Student: The target is a bacterial excisionase family DNA binding protein, with this sequence: MTEESSQALGRTQKRLLRRVFNGRTVPIVVGGKPFLTYKEALAHLGTLPSEEQDAAYAVMKTFAGKRED

The starting nanobody is: EVQLVESGGGLVQPGGSLRLSCAASGFTSGIIVMGWFRQAPGQEREFVALIYLSSGSTDYEDSAKGRFTISRDNAKNTVYLQMNSLKPEDTGVYFCAAPTKNSHRSVDPWYWGQGTQVTVSS

Structure prediction before any mutation:
Amino acid sequence: MTEESSQALGRTQKRLLRRVFNGRTVPIVVGGKPFLTYKEALAHLGTLPSEEQDAAYAVMKTFAGKRED
Amino acid sequence: EVQLVESGGGLVQPGGSLRLSCAASGFTSGIIVMGWFRQAPGQEREFVALIYLSSGSTDYEDSAKGRFTISRDNAKNTVYLQMNSLKPEDTGVYFCAAPTKNSHRSVDPWYWGQGTQVTVSS
Repeated sequence: MTEESSQALGRTQKRLLRRVFNGRTVPIVVGGKPFLTYKEALAHLGTLPSEEQDAAYAVMKTFAGKRED
Repeated sequence: EVQLVESGGGLVQPGGSLRLSCAASGFTSGIIVMGWFRQAPGQEREFVALIYLSSGSTDYEDSAKGRFTISRDNAKNTVYLQMNSLKPEDTGVYFCAAPTKNSHRSVDPWYWGQGTQVTVSS
């Protein structure tokens, strides 16, 4: 984590990610890495520059409201 | 000043192909990720494809997998979206996008181009 890039996603974005990962049994793949849980996803995002956090969030957001299969 | 300039949109029949281009300029810190979103009438802008410029990794939305390819020019801040096997559902305005270094998450964290229209119709 660096100075400004360490700023986390906002409350609304985190709330959406919680919904996306709630009860999942099939991982979401972003940037070639699989994530099954909200905690895994959030921890990974925290290691990225802010630009990549926003990109990963945009990908994860596409799973909102969708069935896993 | 940051600019994203799209080109390559048009009218095409189902099953056809188009290649979109996006040239980026004015980024003082360099660009580390670029991508494409699309917006159909009455819909929100939706993710289509992203490329992480340092690693070369890509992400696609489900309906684009196997049909669309995002790529980059190694020497330039330019990305392409090759769209094959186009369907009427692909119709919309395609926006090139790159994230900002914005420290405030309450605002839109993306720079957007003006958009290029893609219409898939017989």

Every structure and binding effect we discuss is inferred by computation, and none has been measured. What happens with the binder mutations Ser103→Tyr and Arg105→Met?

Tutor: Both sit in CDR3, where Ser103 has no steady target contact and Arg105 forms a salt bridge with the target's Asp54. The pair is predicted to diminish binding sharply, and no reliable pose emerges. Methionine cannot form that bridge, but the bulky tyrosine could also be responsible.

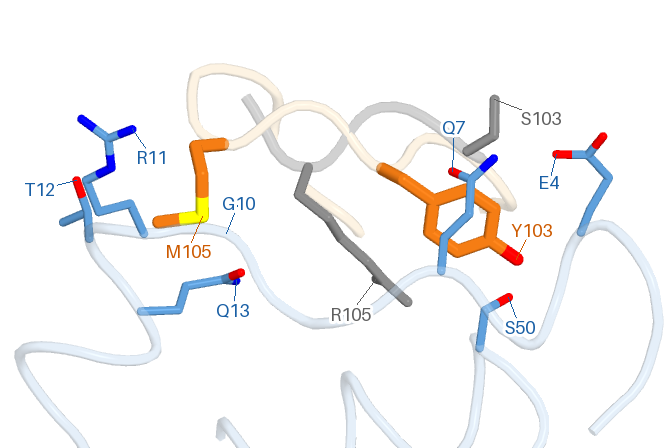
Arg105→Met and Ser103→Tyr are overlaid on the parent's pose near target Gln7, Gln13 and Ser50, with old side chains gray, new ones orange and target residues blue. Here and below, any dashes link polar atoms that lie close in one sampled model; a bond that most other predictions lack is treated as absent in the text.

Student: What if Ser103→Tyr is paired with Asp59→Tyr?

Tutor: Asp59, in CDR2, rests against target Val30 and Val59 and hydrogen-bonds to the backbone of target Gly31. This design comes out far behind in the prediction, with no dependable placement. A ring may not fit where the short aspartate meets the backbone, though Tyr103 remains a suspect.

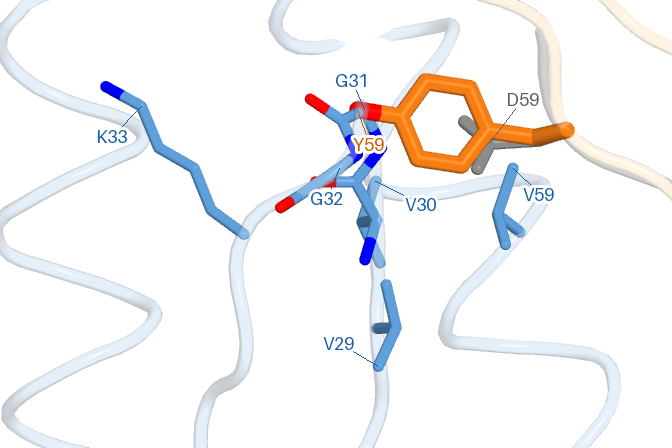
Asp59→Tyr is overlaid on the parent's pose beside target Val30, Gly31 and Val59.

Student: How about Ile32→Leu with Arg105→Tyr?

Tutor: Ile32, in CDR1, touches target Pro49, Glu51 and Glu52, while Arg105 pairs with target Asp54. Predicted affinity is lower. The binder shifts, Leu32 meets target Glu51, Glu52 and Ala55, and Tyr105 finds no steady partner. Giving up the salt bridge without a replacement contact at that position is a plausible cost.

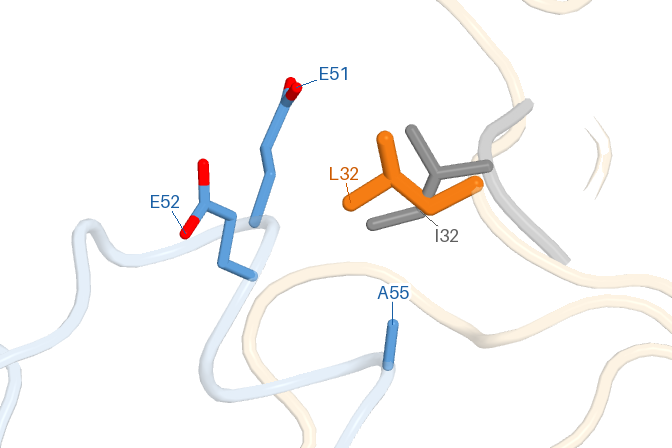
Ile32→Leu appears in the variant's pose with target Glu51, Glu52 and Ala55.

Student: And Ser54→Gln with Asp59→Asn?

Tutor: In CDR2, Ser54 only grazes target Glu52, whereas Asp59 holds the backbone of target Gly31. The modelled interface deteriorates. In a shifted pose, Gln54 has no lasting contact, and Asn59 bonds to the backbone of target Val29, leaving aspartate's partners behind. Asparagine is about the same size, so charge or hydrogen-bonding pattern may matter here.

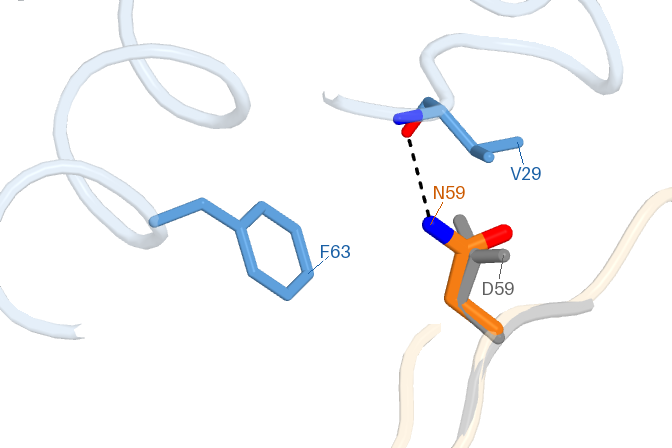
Asp59→Asn appears in the variant's pose with target Val29 and Phe63.

Student: What do Ile32→His and His104→Gln do?

Tutor: Ile32 lies against target Pro49, Glu51 and Glu52, and His104 in CDR3 just brushes target Gln7. Predicted affinity is much lower, and the binder's position becomes uncertain. A polar ring may suit the proline and the glutamates' carbon stems less well than an aliphatic side chain does.

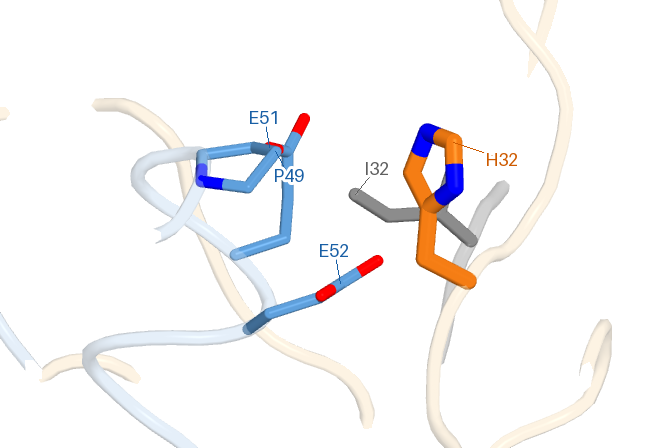
Ile32→His is shown with target Pro49, Glu51 and Glu52.

Student: What about Lys101→Tyr and Arg105→Tyr, both in CDR3?

Tutor: Lys101 leans on target Glu51, and Arg105 bridges to target Asp54. The modelled interface deteriorates badly. Tyr101 still reaches that glutamate, but Tyr105 holds nothing steadily, and the binder moves, pulling its Val33 off target Glu51 and Ala55. Removing two positive charges beside an acidic helix may contribute.

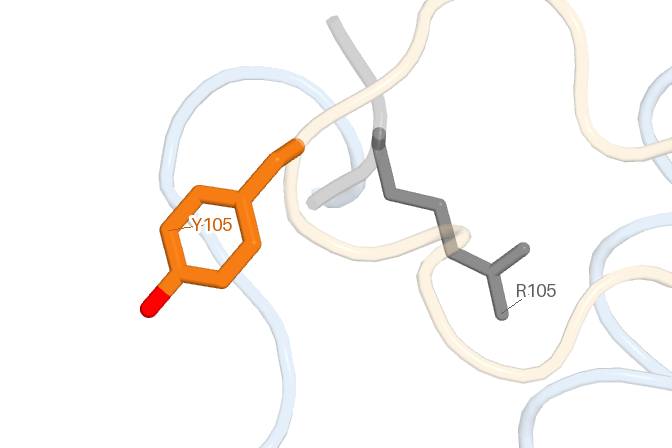
Arg105→Tyr appears in the variant's pose, with no target residue near enough to draw.

Student: How does Leu50→Lys with Thr100→Asn fare?

Tutor: Leu50 in CDR2 covers target Ala55, and Thr100 in CDR3 skims target Ser50, Glu51 and Asp54. These mutations are predicted to diminish binding greatly, leaving no trustworthy pose. Burying a lysine's charge against a small nonpolar residue is probably costly.

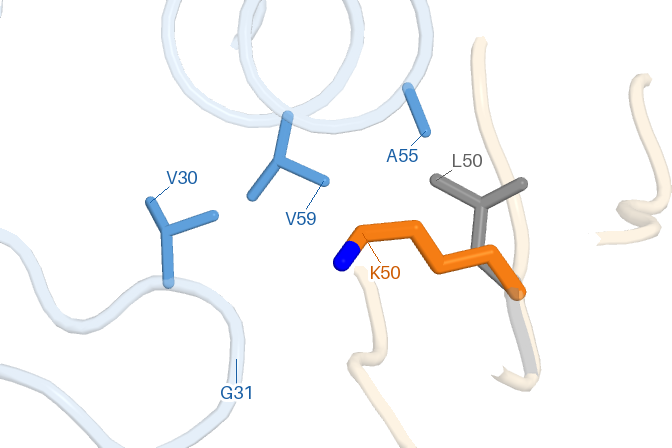
Leu50→Lys is overlaid on the parent's pose near target Val30, Gly31, Ala55 and Val59.

Student: What about Ile32→Leu with Pro109→Ala?

Tutor: Ile32 contacts target Pro49, Glu51 and Glu52, and Pro109 in CDR3 sits against target Asp54. This design comes out ahead in the prediction and becomes the parent, carrying both mutations forward.

Leu32 stays on target Pro49 and Glu51, while Ala109 has no steady contact. The binder's Val33 trades target Glu51 for Glu52, and its His104 gains a contact with target Ser6 and a hydrogen bond from its own backbone to target Asp54. Proline restricts a backbone, so removing it may let CDR3 settle more closely, although neither mutation is tested alone.

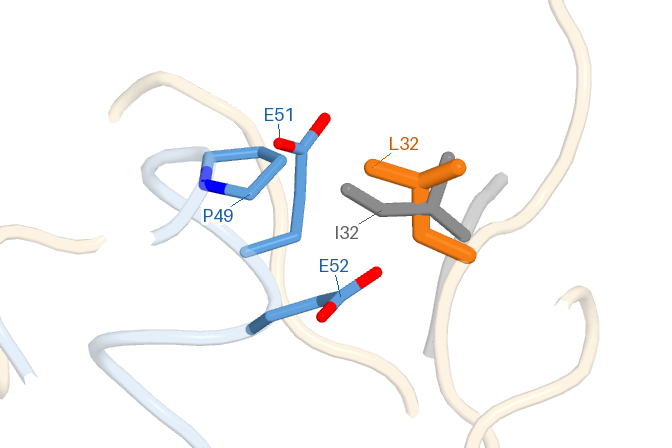
Ile32→Leu is shown with target Pro49, Glu51 and Glu52.

Student: On that parent, what do Lys101→His and Arg105→Asn do?

Tutor: Here Lys101 forms a salt bridge with target Glu51, and its backbone bonds to target Ser50. Arg105 is now extensively engaged with the target: it lies among Gln7, Leu9, Gln13, Asp54 and Tyr57, hydrogen-bonds to Gln53 and the backbones of Ser6 and Ala8, and holds Asp54 through both its charge and its backbone. Predicted affinity is far lower with the mutations, and no clear pose remains. A short, polar asparagine probably cannot fill that site, and histidine may lose the lysine's charge pairing.

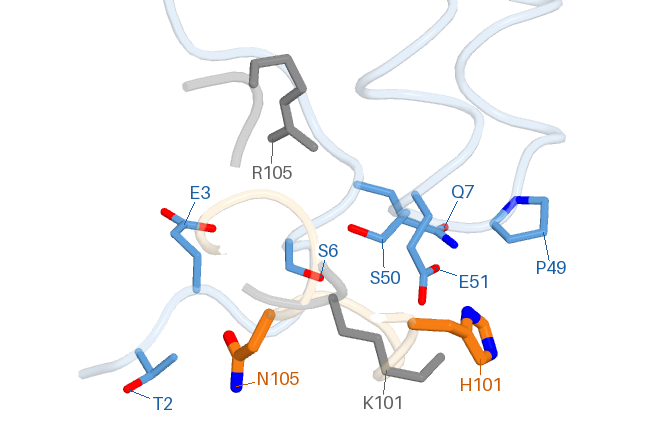
Arg105→Asn and Lys101→His are overlaid on the parent's pose near target Ser6, Gln7, Ser50 and Glu51.

Student: And Arg105→Tyr with Val107→Leu?

Tutor: Arg105 occupies the site by target Leu9 and Tyr57, while nearby Val107 scarcely reaches target Ala58. The design falls far behind in the prediction and cannot be placed reliably. Tyr105 finds no steady contact in the earlier designs either, suggesting that its rigid ring fits poorly.

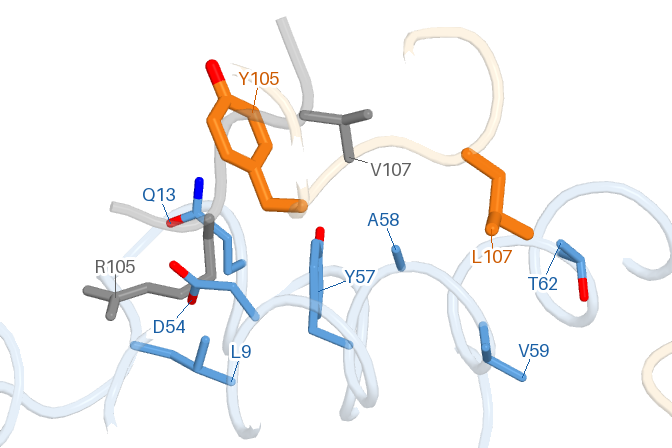
Arg105→Tyr and Val107→Leu are shown with target Leu9, Gln13, Asp54, Tyr57 and Ala58.

Student: What comes of Leu32→Asn and Asp59→Phe?

Tutor: Leu32 rests on target Pro49 and Glu51, and Asp59 bonds to target Gly31. The modelled interface deteriorates severely, with no settled arrangement. Either change could explain it, since asparagine offers less nonpolar surface and phenylalanine's side chain cannot make the hydrogen bond.

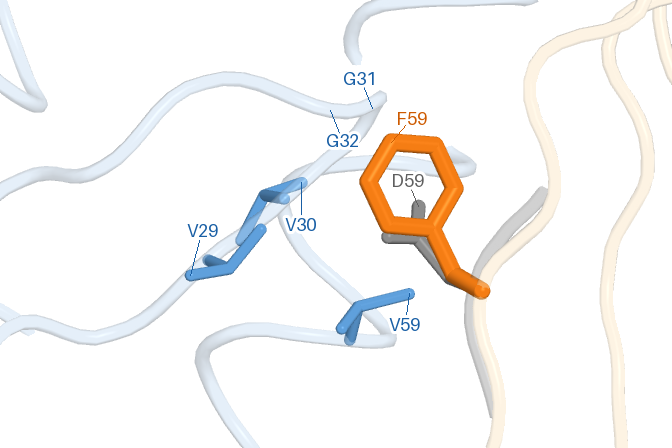
Asp59→Phe is overlaid on the parent's pose beside target Val30, Gly31 and Val59.

Student: How about Tyr52→His and Ser57→Lys in CDR2?

Tutor: Both original residues touch target Gly31, and Tyr52 also covers target Glu52 and Ala55. The pair is predicted to diminish binding steeply, and the pose is unresolved. Histidine may cover less of the helix, while lysine may crowd the glycine loop.

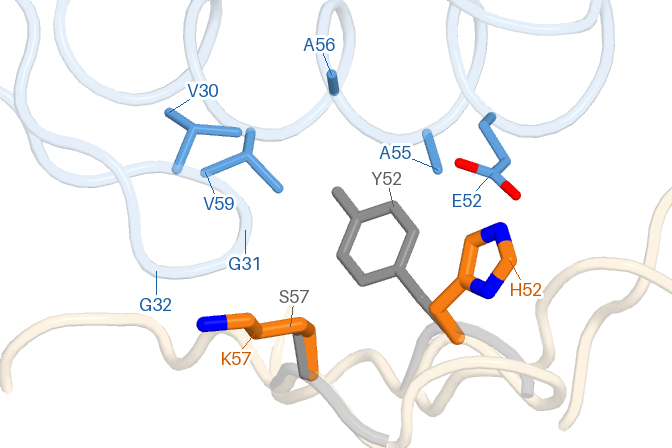
Tyr52→His and Ser57→Lys are overlaid on the parent's pose near target Gly31, Glu52 and Ala55.

Student: What about Asp59→Trp with Pro99→Arg?

Tutor: Asp59 sits by target Val30, Gly31 and Val59, and Pro99 in CDR3 meets target Glu51. Predicted affinity is much lower, with no credible pose. Although arginine could in principle pair with that glutamate, both replacements add considerable bulk where there may be little room.

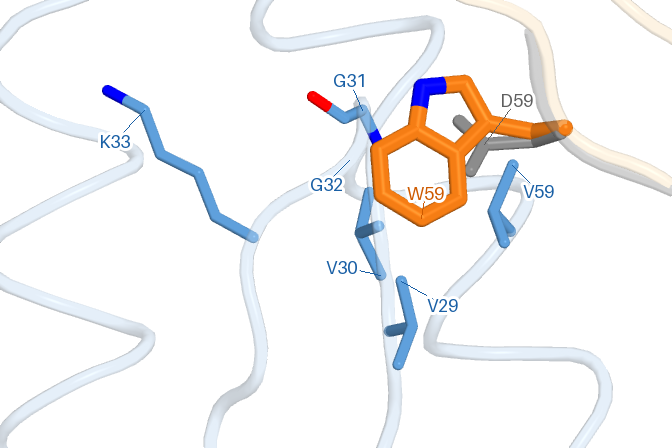
Asp59→Trp is overlaid on the parent's pose beside target Val30, Gly31, Gly32 and Val59.

Student: And Val33→Tyr with Thr100→Gln?

Tutor: Val33 in CDR1 nestles against target Glu52 and Ala55, while Thr100 lightly touches target Ser50, Glu51 and Asp54. In the prediction this design comes out far behind, its placement uncertain. A tyrosine in place of the compact valine could push the binder off the helix.

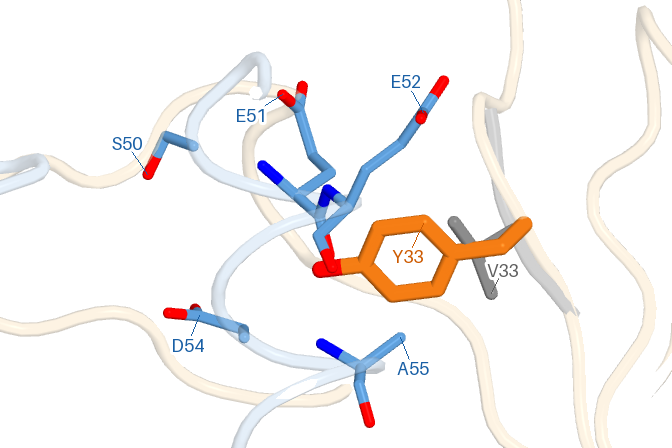
Val33→Tyr is overlaid on the parent's pose near target Glu51, Glu52, Asp54 and Ala55.

Student: What happens with Leu50→Tyr and Tyr52→Phe?

Tutor: Leu50 and Tyr52 share target Ala55, and Tyr52 also meets target Gly31 and Glu52. The modelled interface deteriorates greatly. Tyr50 bonds to the backbone of target Val29 and touches target Val59, while Phe52 lies against target Val30, Ala55 and Ala56. But the binder shifts, taking its Leu32 off target Pro49 and its Phe47 off target Val59. The new contacts apparently do not repay the disturbance.

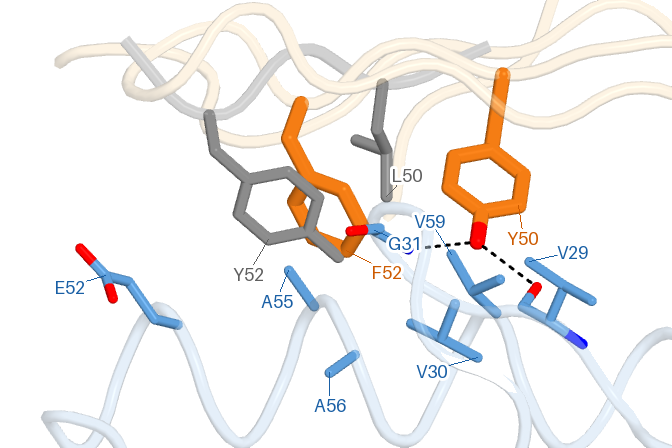
Tyr52→Phe and Leu50→Tyr are shown with target Val29, Val30, Ala55, Ala56 and Val59.

Student: How do His104→Tyr and Arg105→Tyr fare?

Tutor: His104 touches target Ser6 and uses its backbone to bond with target Gln13 and Asp54, next to the site Arg105 fills. Predicted affinity is far lower, and no convincing pose appears. Adjacent tyrosines may be too bulky for this closely fitted stretch of CDR3.

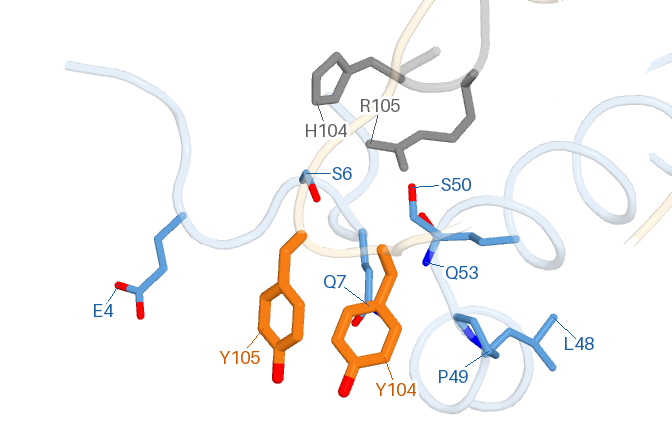
Arg105→Tyr and His104→Tyr are overlaid on the parent's pose near target Ser6, Gln7 and Gln53.

Student: What if Tyr52→His is combined with Asp59→Trp?

Tutor: Tyr52 spans target Gly31, Glu52 and Ala55, and Asp59 bonds to that same glycine. The combination is predicted to diminish binding heavily, with no dependable pose. Both mutations appear in other losing designs, and together they may loosen CDR2's hold on the glycine loop.

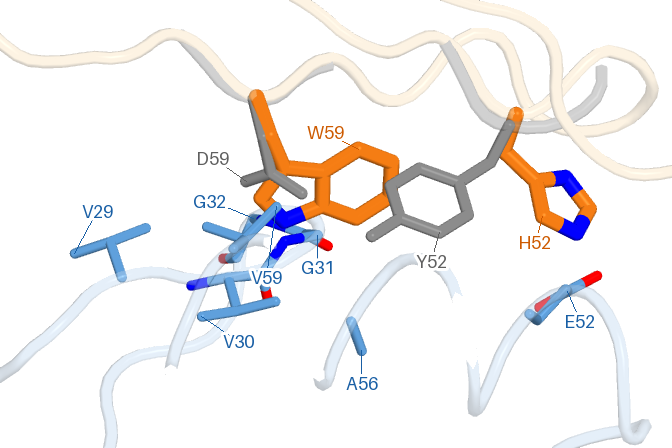
Asp59→Trp and Tyr52→His are overlaid on the parent's pose near target Val30, Gly31, Glu52 and Val59.

Student: What about Thr100→Arg with Arg105→Ile?

Tutor: Thr100 grazes target Ser50, Glu51 and Asp54, and Arg105 has its network of packing, hydrogen bonds and the salt bridge to target Asp54. The pair is predicted to boost binding, and this design becomes the parent.

Ile105 fits among target Gln7, Leu9, Gln13, Gln53, Asp54 and Tyr57, and its backbone still bonds to that aspartate. The salt bridge thus seems dispensable when a branched nonpolar side chain preserves the packing. Arg100 only brushes the same residues as threonine, though it may restore positive charge near the acidic helix. Meanwhile, the binder's Lys101 keeps touching target Glu51 but loses its salt bridge, and His104 lets go of target Ser6 and Asp54. The contacts do not fully explain the gain, and neither mutation can take sole credit.

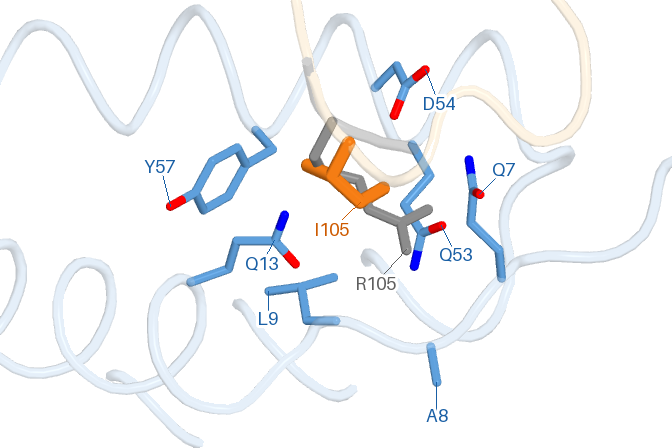
Arg105→Ile is shown with target Gln7, Leu9, Gln13, Gln53, Asp54 and Tyr57.

Student: Which design is best overall?

Tutor: That one, carrying Ile32→Leu, Thr100→Arg, Arg105→Ile and Pro109→Ala. Its predicted affinity is higher than the starting nanobody's, and its interface is modelled with moderate confidence. Its sequence is: EVQLVESGGGLVQPGGSLRLSCAASGFTSGILVMGWFRQAPGQEREFVALIYLSSGSTDYEDSAKGRFTISRDNAKNTVYLQMNSLKPEDTGVYFCAAPRKNSHISVDAWYWGQGTQVTVSS

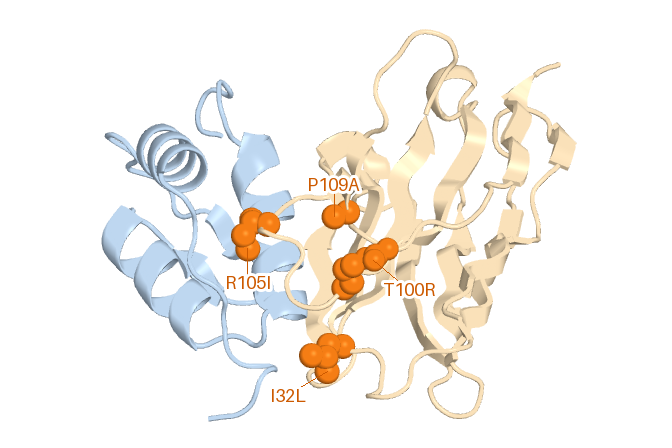
The whole complex shows the target in pale blue and the binder in pale orange, with side chains that differ from the start as orange spheres.

Student: So what does this target want from a binder?

Tutor: The predictions favor close, largely nonpolar packing along the target helix from Glu51 to Thr62. The binder supplies aliphatic Leu32, Val33 and Leu50, aromatic Phe47, Tyr52 and Trp110, and Pro99. At the target's Gly31 loop, they favor the binder's short, polar Ser57 and Asp59, which hydrogen-bond to the backbone. In the framework, Asp62 adds a salt bridge to target Lys66.

In CDR3, they favor Ile105 against target Leu9 and Tyr57 together with Arg100, and Ala109 alongside CDR1's Leu32. The binder's Lys101 stays by target Glu51, while its Ser103 and the backbone of its residues 104 and 105 supply hydrogen bonds to target Asp54 or Gln13.

They argue against replacing the binder's Asp59 with an aromatic residue or asparagine, and against tyrosine at binder positions 33, 50, 103 or 105, polar residues at 32, histidine at 52 and lysine at 50 or 57. Nonpolar character alone may not suffice at 105, since the methionine design falls far behind. Every mutation comes with a partner, so each of these preferences is an inference.